Biochemist: A proline sits amid the hydrophobic side chains of this site, with aspartates close by. The target is a PAS domain-containing protein from Dongia: MDDLDEHTSITVPTNGNMAGLGDLSALLSMWQERCDADRLPARASFDPLDMRTFLGRIVMFDVLTDPLRFRFRLVGTDWVKQFGFDPTNTFVEDFPRVQSRSFIQKILTRSVTERVPLMVRRSVIINSEYFRYGMLLLPLASDGQKVDVILIGFDFSNS

The starting design is a 64-residue helical minibinder: MEEYLELLRLRFRFNPPDASEARKARWRAYLGPENNDLFDEANAALERGDYDEIDRVLEEFRRR

Backbone model:
Amino acid sequence: MDDLDEHTSITVPTNGNMAGLGDLSALLSMWQERCDADRLPARASFDPLDMRTFLGRIVMFDVLTDPLRFRFRLVGTDWVKQFGFDPTNTFVEDFPRVQSRSFIQKILTRSVTERVPLMVRRSVIINSEYFRYGMLLLPLASDGQKVDVILIGFDFSNS
Amino acid sequence: MEEYLELLRLRFRFNPPDASEARKARWRAYLGPENNDLFDEANAALERGDYDEIDRVLEEFRRR
């Protein structure tokens, strides 16, 4: 299954500059409120009852080490509808679309190493159709330090 | 009902198995007492790491 990367932009959003996030700014604010000094939020600090506006648009990755691998922990139903398959419980190295596999591996690695939010705007061409989406990547760490989950909010509204 | 199912799926894939009793009580209030048995079954399956059983319990929620 082939795809073609048409456009990708990556930024580090901050509390003072949330331009381009759309309704994902609320998700970034939730994450920021749960930070404590240099400590990243644990996934336990979030209650999904407070995340209802993002239902269907959440994707989560487990981060495994030695070697570094990423596994789809949760894939929201809007993602499945948009992309036509459910990769839950599979590893990124097995992702079927070659260009997206390379990008996903790179951006998740960057989330782990930089330990800051990343905002991605991306266009891909699949079967001669454009798919434009936003991703807000938020690193989580149960011990506050070592990233073990990456929480992603998707924006499927065309802009 | 579809919102409840998506939210429950998020709950059991997002939260660790030992989520606080206060948080469980919040969820029981949201779901209503008629769903407490299935919620408790799903929590027990989560503590065992039995995601196949969680999926079966969530399908039972769909039938109600």
């Amino acid at each position: 299954m082939d795809d073609l990367d048409e456009h990708t932009s990556i930024t580090v959003p901050t509390n003072g500059n949330m331009a381009g996030l759309g309704d994902l700014s609320a998700l970034l604010s939730m994450w920021q409120e749960r930070c404590d000094a240099d400590r990243l939020p644990a996934r336990a600090s979030f209650d999904p009852l407070d995340m209802r506006t993002f239902l269907g648009r959440i994707v989560m990755f487990d981060v495994l080490t030695d070697p570094l691998r990423f596994r789809f922990r949760l894939v929201g139903t809007d993602w499945v509808k948009q992309f036509g398959f459910d990769p839950t419980n599979t590893f990124v190295e097995d992702f079927p679309r070659v260009q997206s596999r390379s990008f996903i591996q790179k951006i998740l690695t960057r989330s782990v190493t930089e330990r800051v939010p990343l905002m991605v705007r991306r266009s891909v061409i699949i079967n001669s159709e454009y798919f434009r989406y936003g991703m807000l990547l938020l690193p989580l760490a149960s011990d506050g330090q070592k990233v073990d989950v990456i929480l992603i909010g998707f924006d499927f509204s065309n802009s | 009902m579809e919102e409840y199912l998506e939210l429950l799926r998020l709950r059991f894939r997002f939260n660790p198995p030992d989520a606080s009793e206060a948080r469980k009580a919040r969820w029981r209030a949201y779901l209503g007492p008629e769903n407490n048995d299935l919620f408790d079954e799903a929590n027990a399956a989560l503590e065992r790491g039995d995601y196949d059983e969680i999926d079966r319990v969530l399908e039972e929620f769909r039938r109600r």

Structural biologist: That is target Pro48, and the binder's first two helices lie against the patch around it. None of these binders has been made or assayed, so every structure and binding effect is a prediction.

Biochemist: The starting design is our reference, and round one makes the binder substitutions L10Y, R11V, P16Y and R23I. In helix 1, Leu10 rests on target Pro48 and Leu74, and Arg11 grazes that proline. Loop residue Pro16 meets target Ala44. In helix 2, Arg23 pairs with target Asp47 and hydrogen-bonds to the target backbone at Ala44 and Phe46. Does this variant gain or lose affinity?

Structural biologist: It loses a great deal of predicted affinity. Tyr10 turns toward target Leu55, Tyr16 moves to target Arg43, Val11 stays marginal, and Ile23 cannot make arginine's polar bonds. Any of these may contribute.

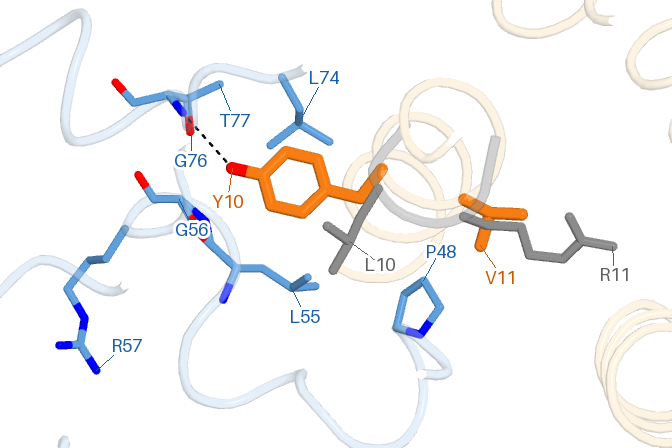
L10Y and R11V near target Pro48, Leu55 and Leu74, with old side chains gray, new ones orange and target residues blue. Only one of the repeated predictions is pictured each time, with dashes for its possible hydrogen bonds; a bond that most other predictions lack is treated as absent in the text.

Biochemist: Round two is R9K and F14I, in helix 1. Arg9 bonds to target Asp86, Thr88 and the Val75 backbone, while Phe14 nestles among target Arg43, Phe46, Pro48, Met51 and Met60. Should I expect binding to change?

Structural biologist: Expect a change for the worse. Ile14 keeps the same neighbours, but Lys9 retains only the Val75 bond. Lost polar bonds or a looser fit at 14 could be responsible.

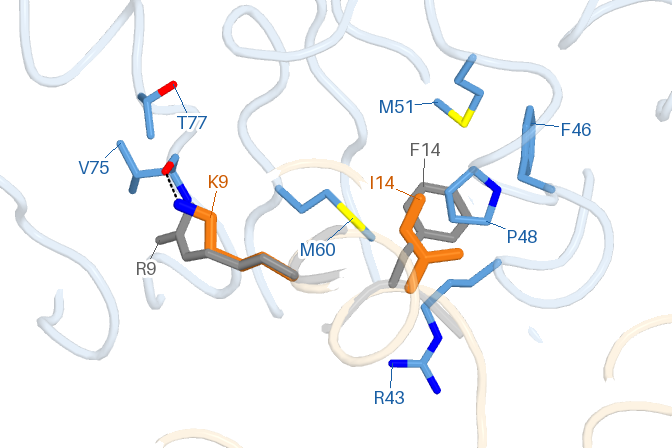
F14I and R9K with target Phe46, Met60 and Val75.

Biochemist: Round three combines L10D, R13P, F14L and R26Y. Leu10 and Phe14 cover the hydrophobic patch, Arg13 contacts target Arg73, Leu74 and Asn89, and Arg26 pairs with target Asp47 and Asp50. Does this weaken the interaction?

Structural biologist: Yes, severely in the prediction, which finds no reliable placement. Burying a carboxylate, putting proline in a helix and removing salt bridges are all plausible causes.

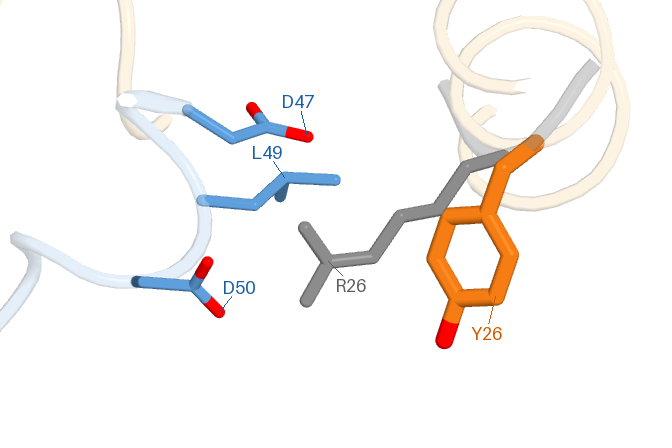
R26Y laid onto the earlier pose, beside target Asp47, Leu49 and Asp50.

Biochemist: Round four has R11Y and F14L, replacing the arginine that skims target Pro48 and the ring beside target Phe46 and Met60. Would I regret ordering it?

Structural biologist: No, predicted binding improves, and this becomes the reference. Tyr11 lies against target Pro48, Leu14 keeps most of the ring's neighbours, and binder Glu3 gains a salt bridge to target Arg52. Covering the proline may help, though neither substitution is isolated.

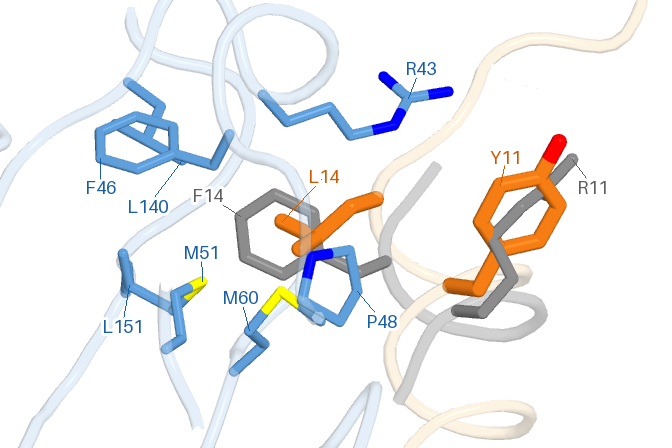
F14L and R11Y around target Phe46, Pro48 and Met60.

Biochemist: Round five makes E3Q, L7E, R13M and L14V along helix 1. Glu3 has that salt bridge, Leu7 touches target Pro48 and Leu55, Arg13 bonds to target Arg73, and Leu14's backbone bonds to target Arg43. Is affinity gained or lost?

Structural biologist: Lost, by a wide computed margin. Glu7 takes over the salt bridge as Gln3 disengages, but the hydrogen bonds at 13 and 14 vanish, and Val14 misses target Phe46. That end of the helix probably sits less snugly.

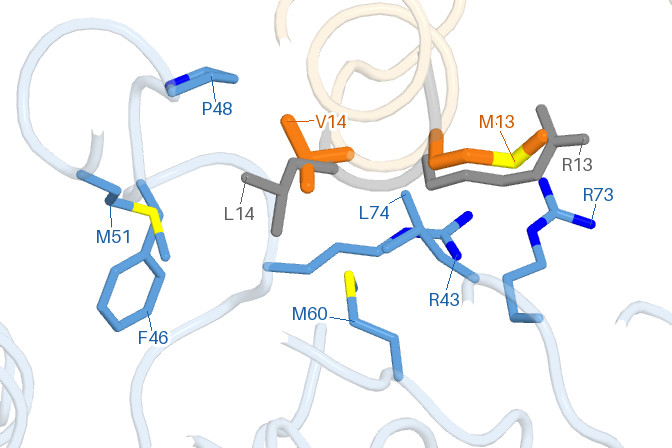
L14V and R13M near target Phe46, Met60 and Arg73.

Biochemist: Round six is L7E, L10V, L14E and Y30D. Those leucines surround target Pro48, and Tyr30 in helix 2 leans on target Leu49 and Arg52. Does binding stay intact?

Structural biologist: It is predicted to get far worse, with no dependable bound arrangement. Acidic side chains likely suit this greasy, aspartate-edged surface poorly.

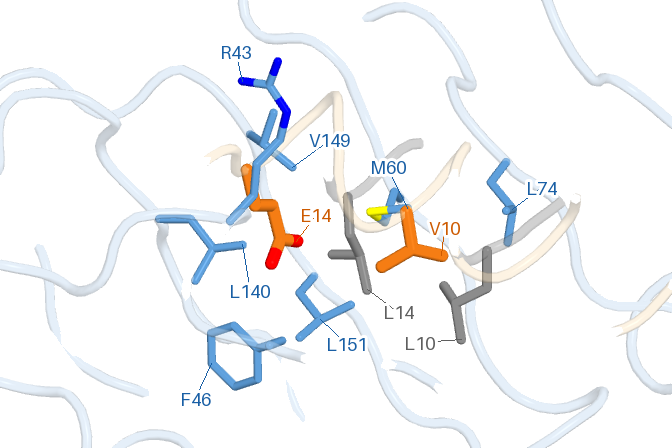
L14E and L10V laid onto the earlier pose, near target Phe46, Met60 and Leu74.

Biochemist: Round seven pairs L14M with R23M. Leu14 sits against target Arg43, Phe46, Pro48 and Met60, and Arg23 holds target Asp47 and the nearby backbone. Is the interaction weaker?

Structural biologist: Yes, the modelled interaction weakens. Met14 reaches target Met51 and Leu151 but leaves Pro48, while Met23 merely touches target Asp47. I suspect the missing charge and hydrogen bonds matter.

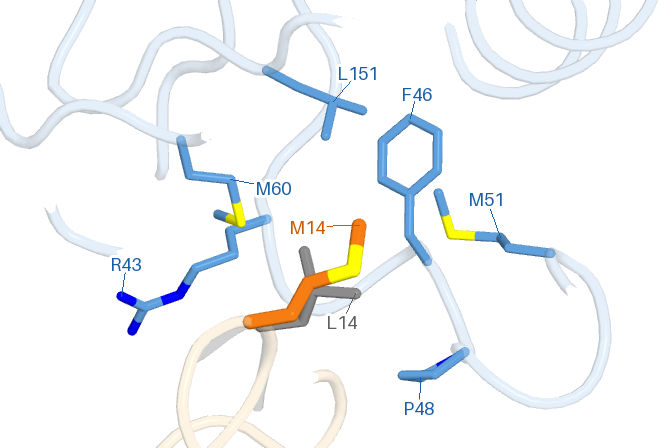
L14M among target Phe46, Met51, Met60 and Leu151.

Biochemist: Round eight brings R13K and R23T, replacing arginines that bond to the target backbone, at Arg73 and at Ala44 and Phe46 respectively. Is that an order I'd regret?

Structural biologist: Probably, as predicted binding gets worse. Lys13 keeps its main-chain bond but loses the side-chain one, and Thr23 hardly reaches the target. Neither seems to replace arginine's long reach and multiple hydrogen-bond donors.

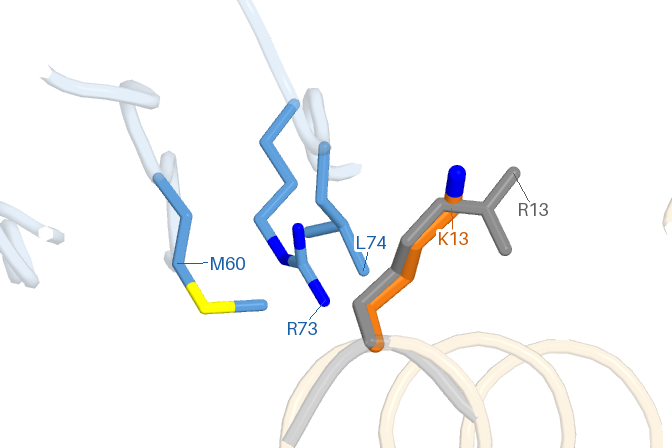
R13K beside target Met60, Arg73 and Leu74.

Biochemist: Round nine is Y11E, L14F, R23Y and Y30H. Tyr11 and Leu14 touch target Pro48, Arg23 pairs with target Asp47, and Tyr30 covers target Leu49. Does affinity rise or fall?

Structural biologist: Predicted affinity falls steeply, and the binder's position becomes uncertain. The starting design accommodates Phe14, so I suspect the others, particularly the loss of positive charge near the target's aspartates.

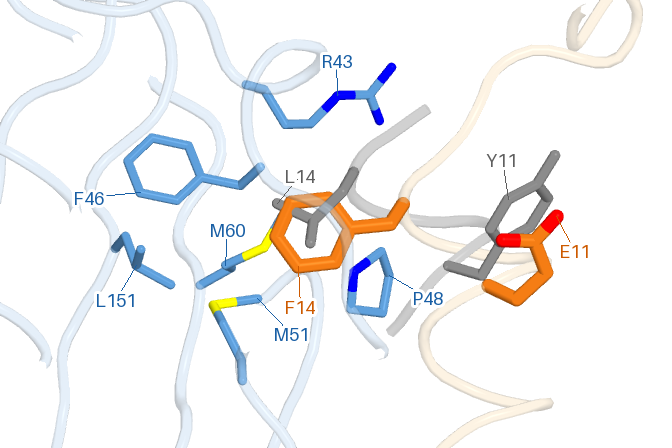
L14F and Y11E near target Phe46, Pro48 and Met60.

Biochemist: Round ten puts N15L and N35L in the loops. Asn15 only brushes target Arg43 and Ala44, and Asn35 has no lasting contact. Should I expect any change?

Structural biologist: Expect better binding, and both substitutions enter the reference. Leu15 settles on target Ala44 and binder Arg13 regains its bond to target Asn89, though binder Tyr11 loosens from the proline. Added nonpolar contact may explain it, but Leu35, still off the interface, could act indirectly.

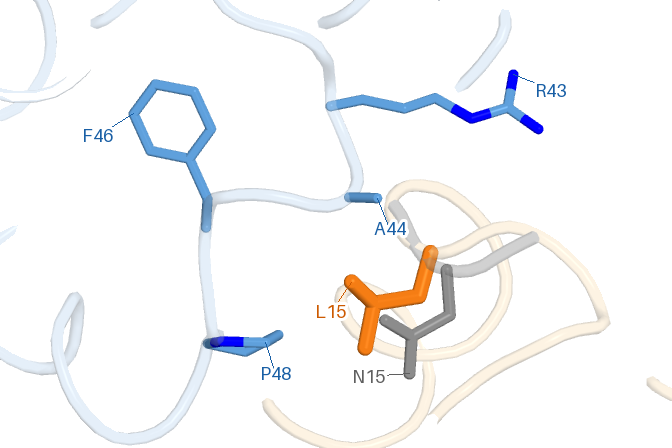
N15L beside target Arg43 and Ala44.

Biochemist: Round eleven makes L7W, R13W, R23Q and Y30L. Leu7 touches target Pro48, Arg52 and Leu55, both arginines bond to the target backbone, and Tyr30 meets target Leu49. Does the interaction suffer?

Structural biologist: Yes, it is predicted to weaken greatly, and no trustworthy complex emerges. The tryptophans may crowd helix 1's contact face, and glutamine cannot form a salt bridge.

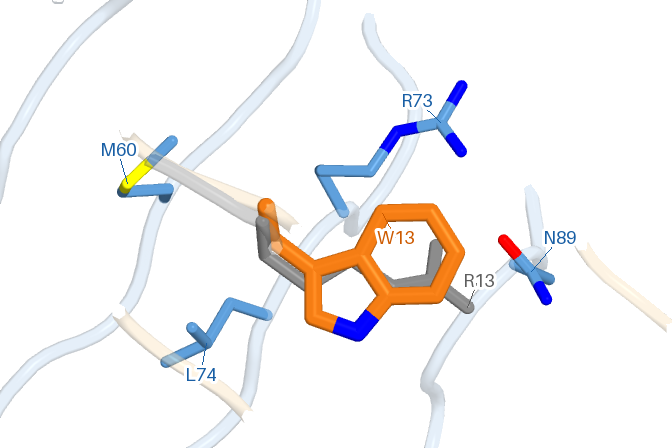
R13W near target Arg73, Leu74 and Asn89.

Biochemist: Round twelve is L10F with R23Y. Leu10 now contacts target Pro48 and Met51, and Arg23 still grips target Asp47. Would I be sorry to order it?

Structural biologist: Probably, since computed binding is much worse. Without a credible docked structure, contacts cannot tell us which ring is responsible.

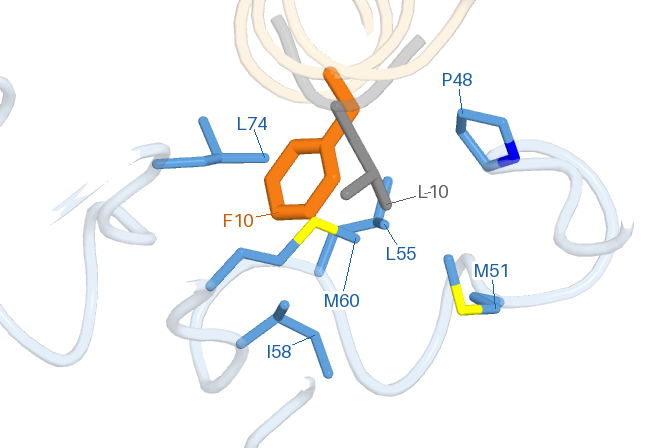
L10F among target Pro48, Met51, Ile58 and Met60.

Biochemist: Round thirteen has L15F and R23A. Leu15 rests on target Ala44, whose backbone also bonds to binder Arg23. Is that a gain or a loss?

Structural biologist: A large loss of predicted affinity. Phe15 spreads onto target Asp47 and Pro48, while Ala23 falls out of contact. The extra packing apparently cannot replace arginine's polar network.

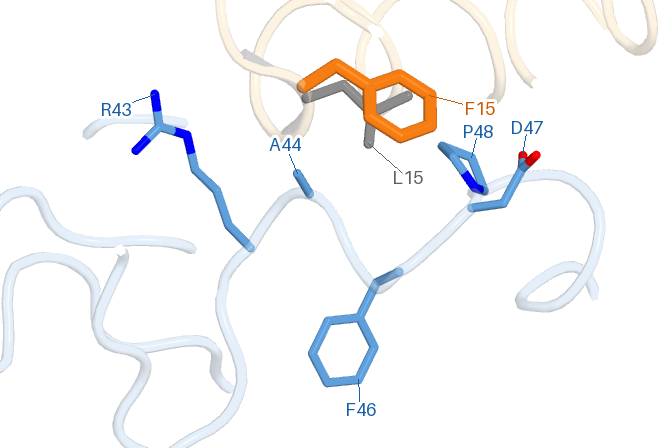
L15F beside target Ala44, Asp47 and Pro48.

Biochemist: Round fourteen is L14Y and R23K. Leu14 occupies the hollow by target Phe46 and Met60, and Arg23 supplies the charge facing target Asp47. Is binding preserved or changed?

Structural biologist: Changed, and much for the worse in the prediction. Tyr14 swaps the hollow for target Leu74. Lys23 keeps only the bond to target Ala44, which suggests that positive charge alone does not secure the salt bridge.

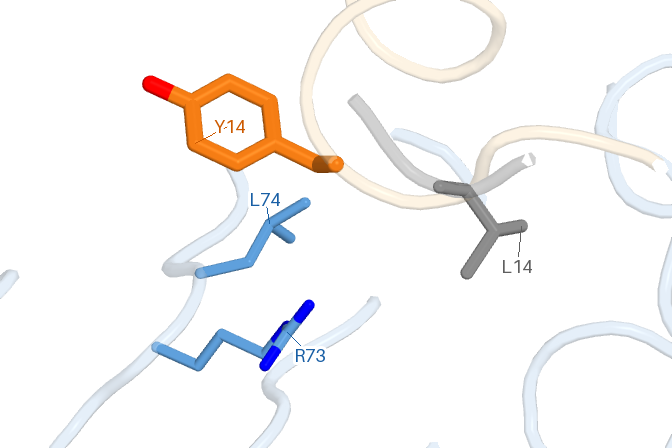
L14Y near target Arg73 and Leu74, with the old binder laid onto the new pose.

Biochemist: Round fifteen brings R9G and Y11N. Arg9 lies against target Leu74, and Tyr11 just skims target Pro48. Does this weaken the interaction?

Structural biologist: Yes, the predicted weakening is large, and the binder finds no convincing position. Such modest contacts hardly explain that, but glycine and asparagine both form helices poorly and may destabilize helix 1.

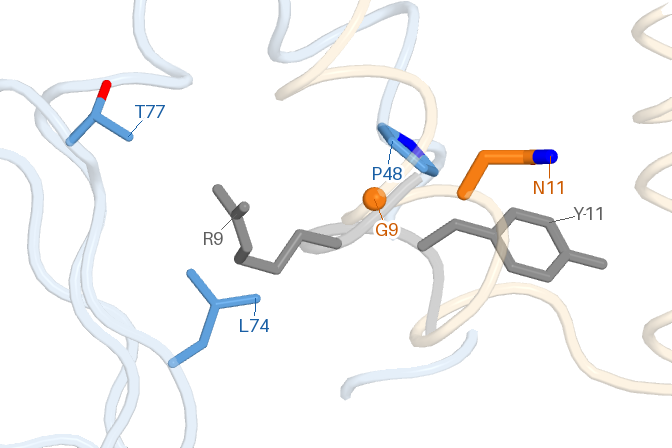
Y11N and R9G near target Pro48, Leu74 and Thr77.

Biochemist: Round sixteen combines Y4K, L10F, E47Q and V57I. Leu10 touches target Pro48 and Met51. Binder Tyr4, Glu47 and Val57, in helices 1, 3 and 4, make no persistent contact. Would I regret this one?

Structural biologist: No, modelled binding improves, and all four join the reference. Phe10 keeps leucine's partners and adds target Ile58, Met60 and Leu74, while the others stay off the interface. Fuller packing is the likeliest reason, though it is not isolated. That also casts suspicion on R23Y in round twelve.

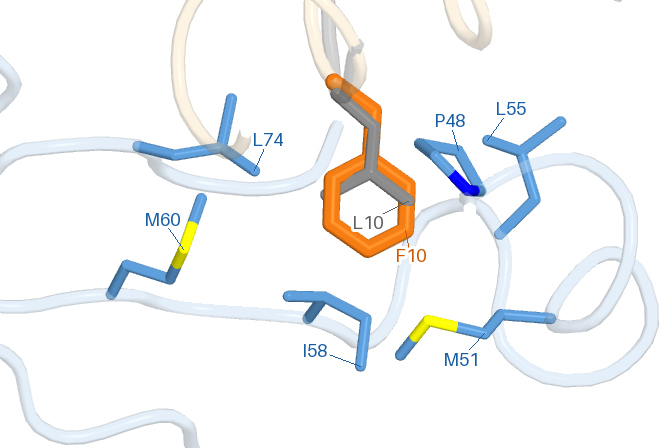
L10F with target Pro48, Met51, Ile58, Met60 and Leu74.

Biochemist: Round seventeen is E3D, E6D, F10T and R23M. Glu3 grazes target Arg52 and Leu55, Glu6 hydrogen-bonds to target Thr77, Phe10 fills its pocket, and Arg23 pairs with target Asp47. Which way does affinity go?

Structural biologist: Down, by the prediction. Asp3 stays peripheral, Asp6 loses target Thr77, Thr10 keeps only target Pro48 and Leu74, and Met23 makes no polar bonds. Shorter reach and lost charge probably share the blame.

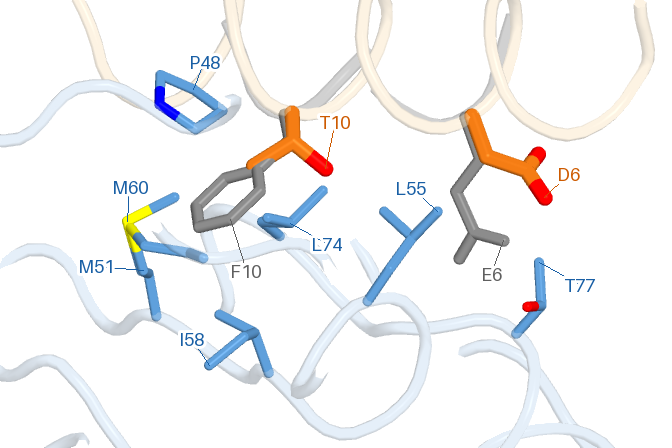
F10T and E6D near target Pro48, Leu55, Leu74 and Thr77.

Biochemist: Round eighteen makes L15P and Y30W. Leu15 contacts target Ala44, and Tyr30 contacts target Leu49. Should binding hold steady or shift?

Structural biologist: Expect a large shift for the worse. Trp30 still meets target Leu49, but Pro15 leaves target Ala44, and binder Glu6 and Arg13 lose hydrogen bonds. Proline may distort the loop, though tryptophan's bulk could also contribute.

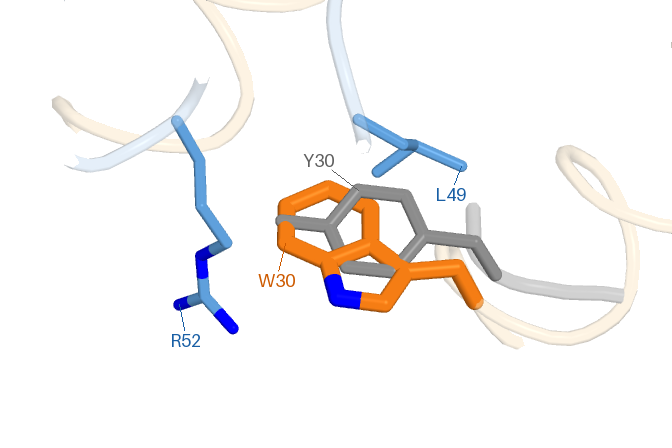
Y30W beside target Leu49 and Arg52.

Biochemist: Which design comes out best overall?

Structural biologist: The one from round sixteen, with far better predicted binding than the start and a confidently modelled interface. It carries Y4K, L10F, R11Y, F14L, N15L, N35L, E47Q and V57I: MEEKLELLRFYFRLLPPDASEARKARWRAYLGPELNDLFDEANAALQRGDYDEIDRILEEFRRR

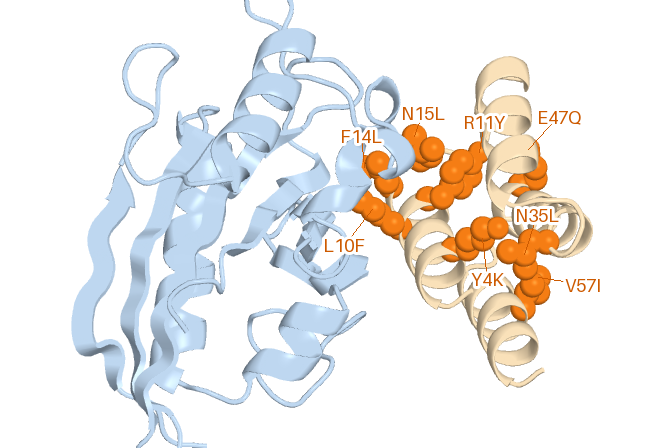
The final complex, with the target pale blue, the binder pale orange and side chains that differ from the start as orange spheres.

Biochemist: So what does this target want from a binder?

Structural biologist: The predictions favor a hydrophobic centre around target Pro48. On the binder, that means leucine at 7 and 14, phenylalanine filling the pocket at 10, and leucine at 15 against target Ala44.

Around it they favor long polar side chains: binder Glu6 reaching target Thr77, and binder Arg9 and Arg13 along the target strand from Arg73 to Val75. In helix 2, Arg23, Arg26 and Trp27 engage target Asp47, and Tyr30 covers target Leu49. Every variant lacking Arg23 fares worse, even with lysine there, although each also carries other substitutions.

They disfavor acids in the hydrophobic centre, tyrosine at 10 or 14, shortened polar side chains, and new glycines or prolines in helix 1 or at 15. All of those warnings are inferred from substitutions made in combination.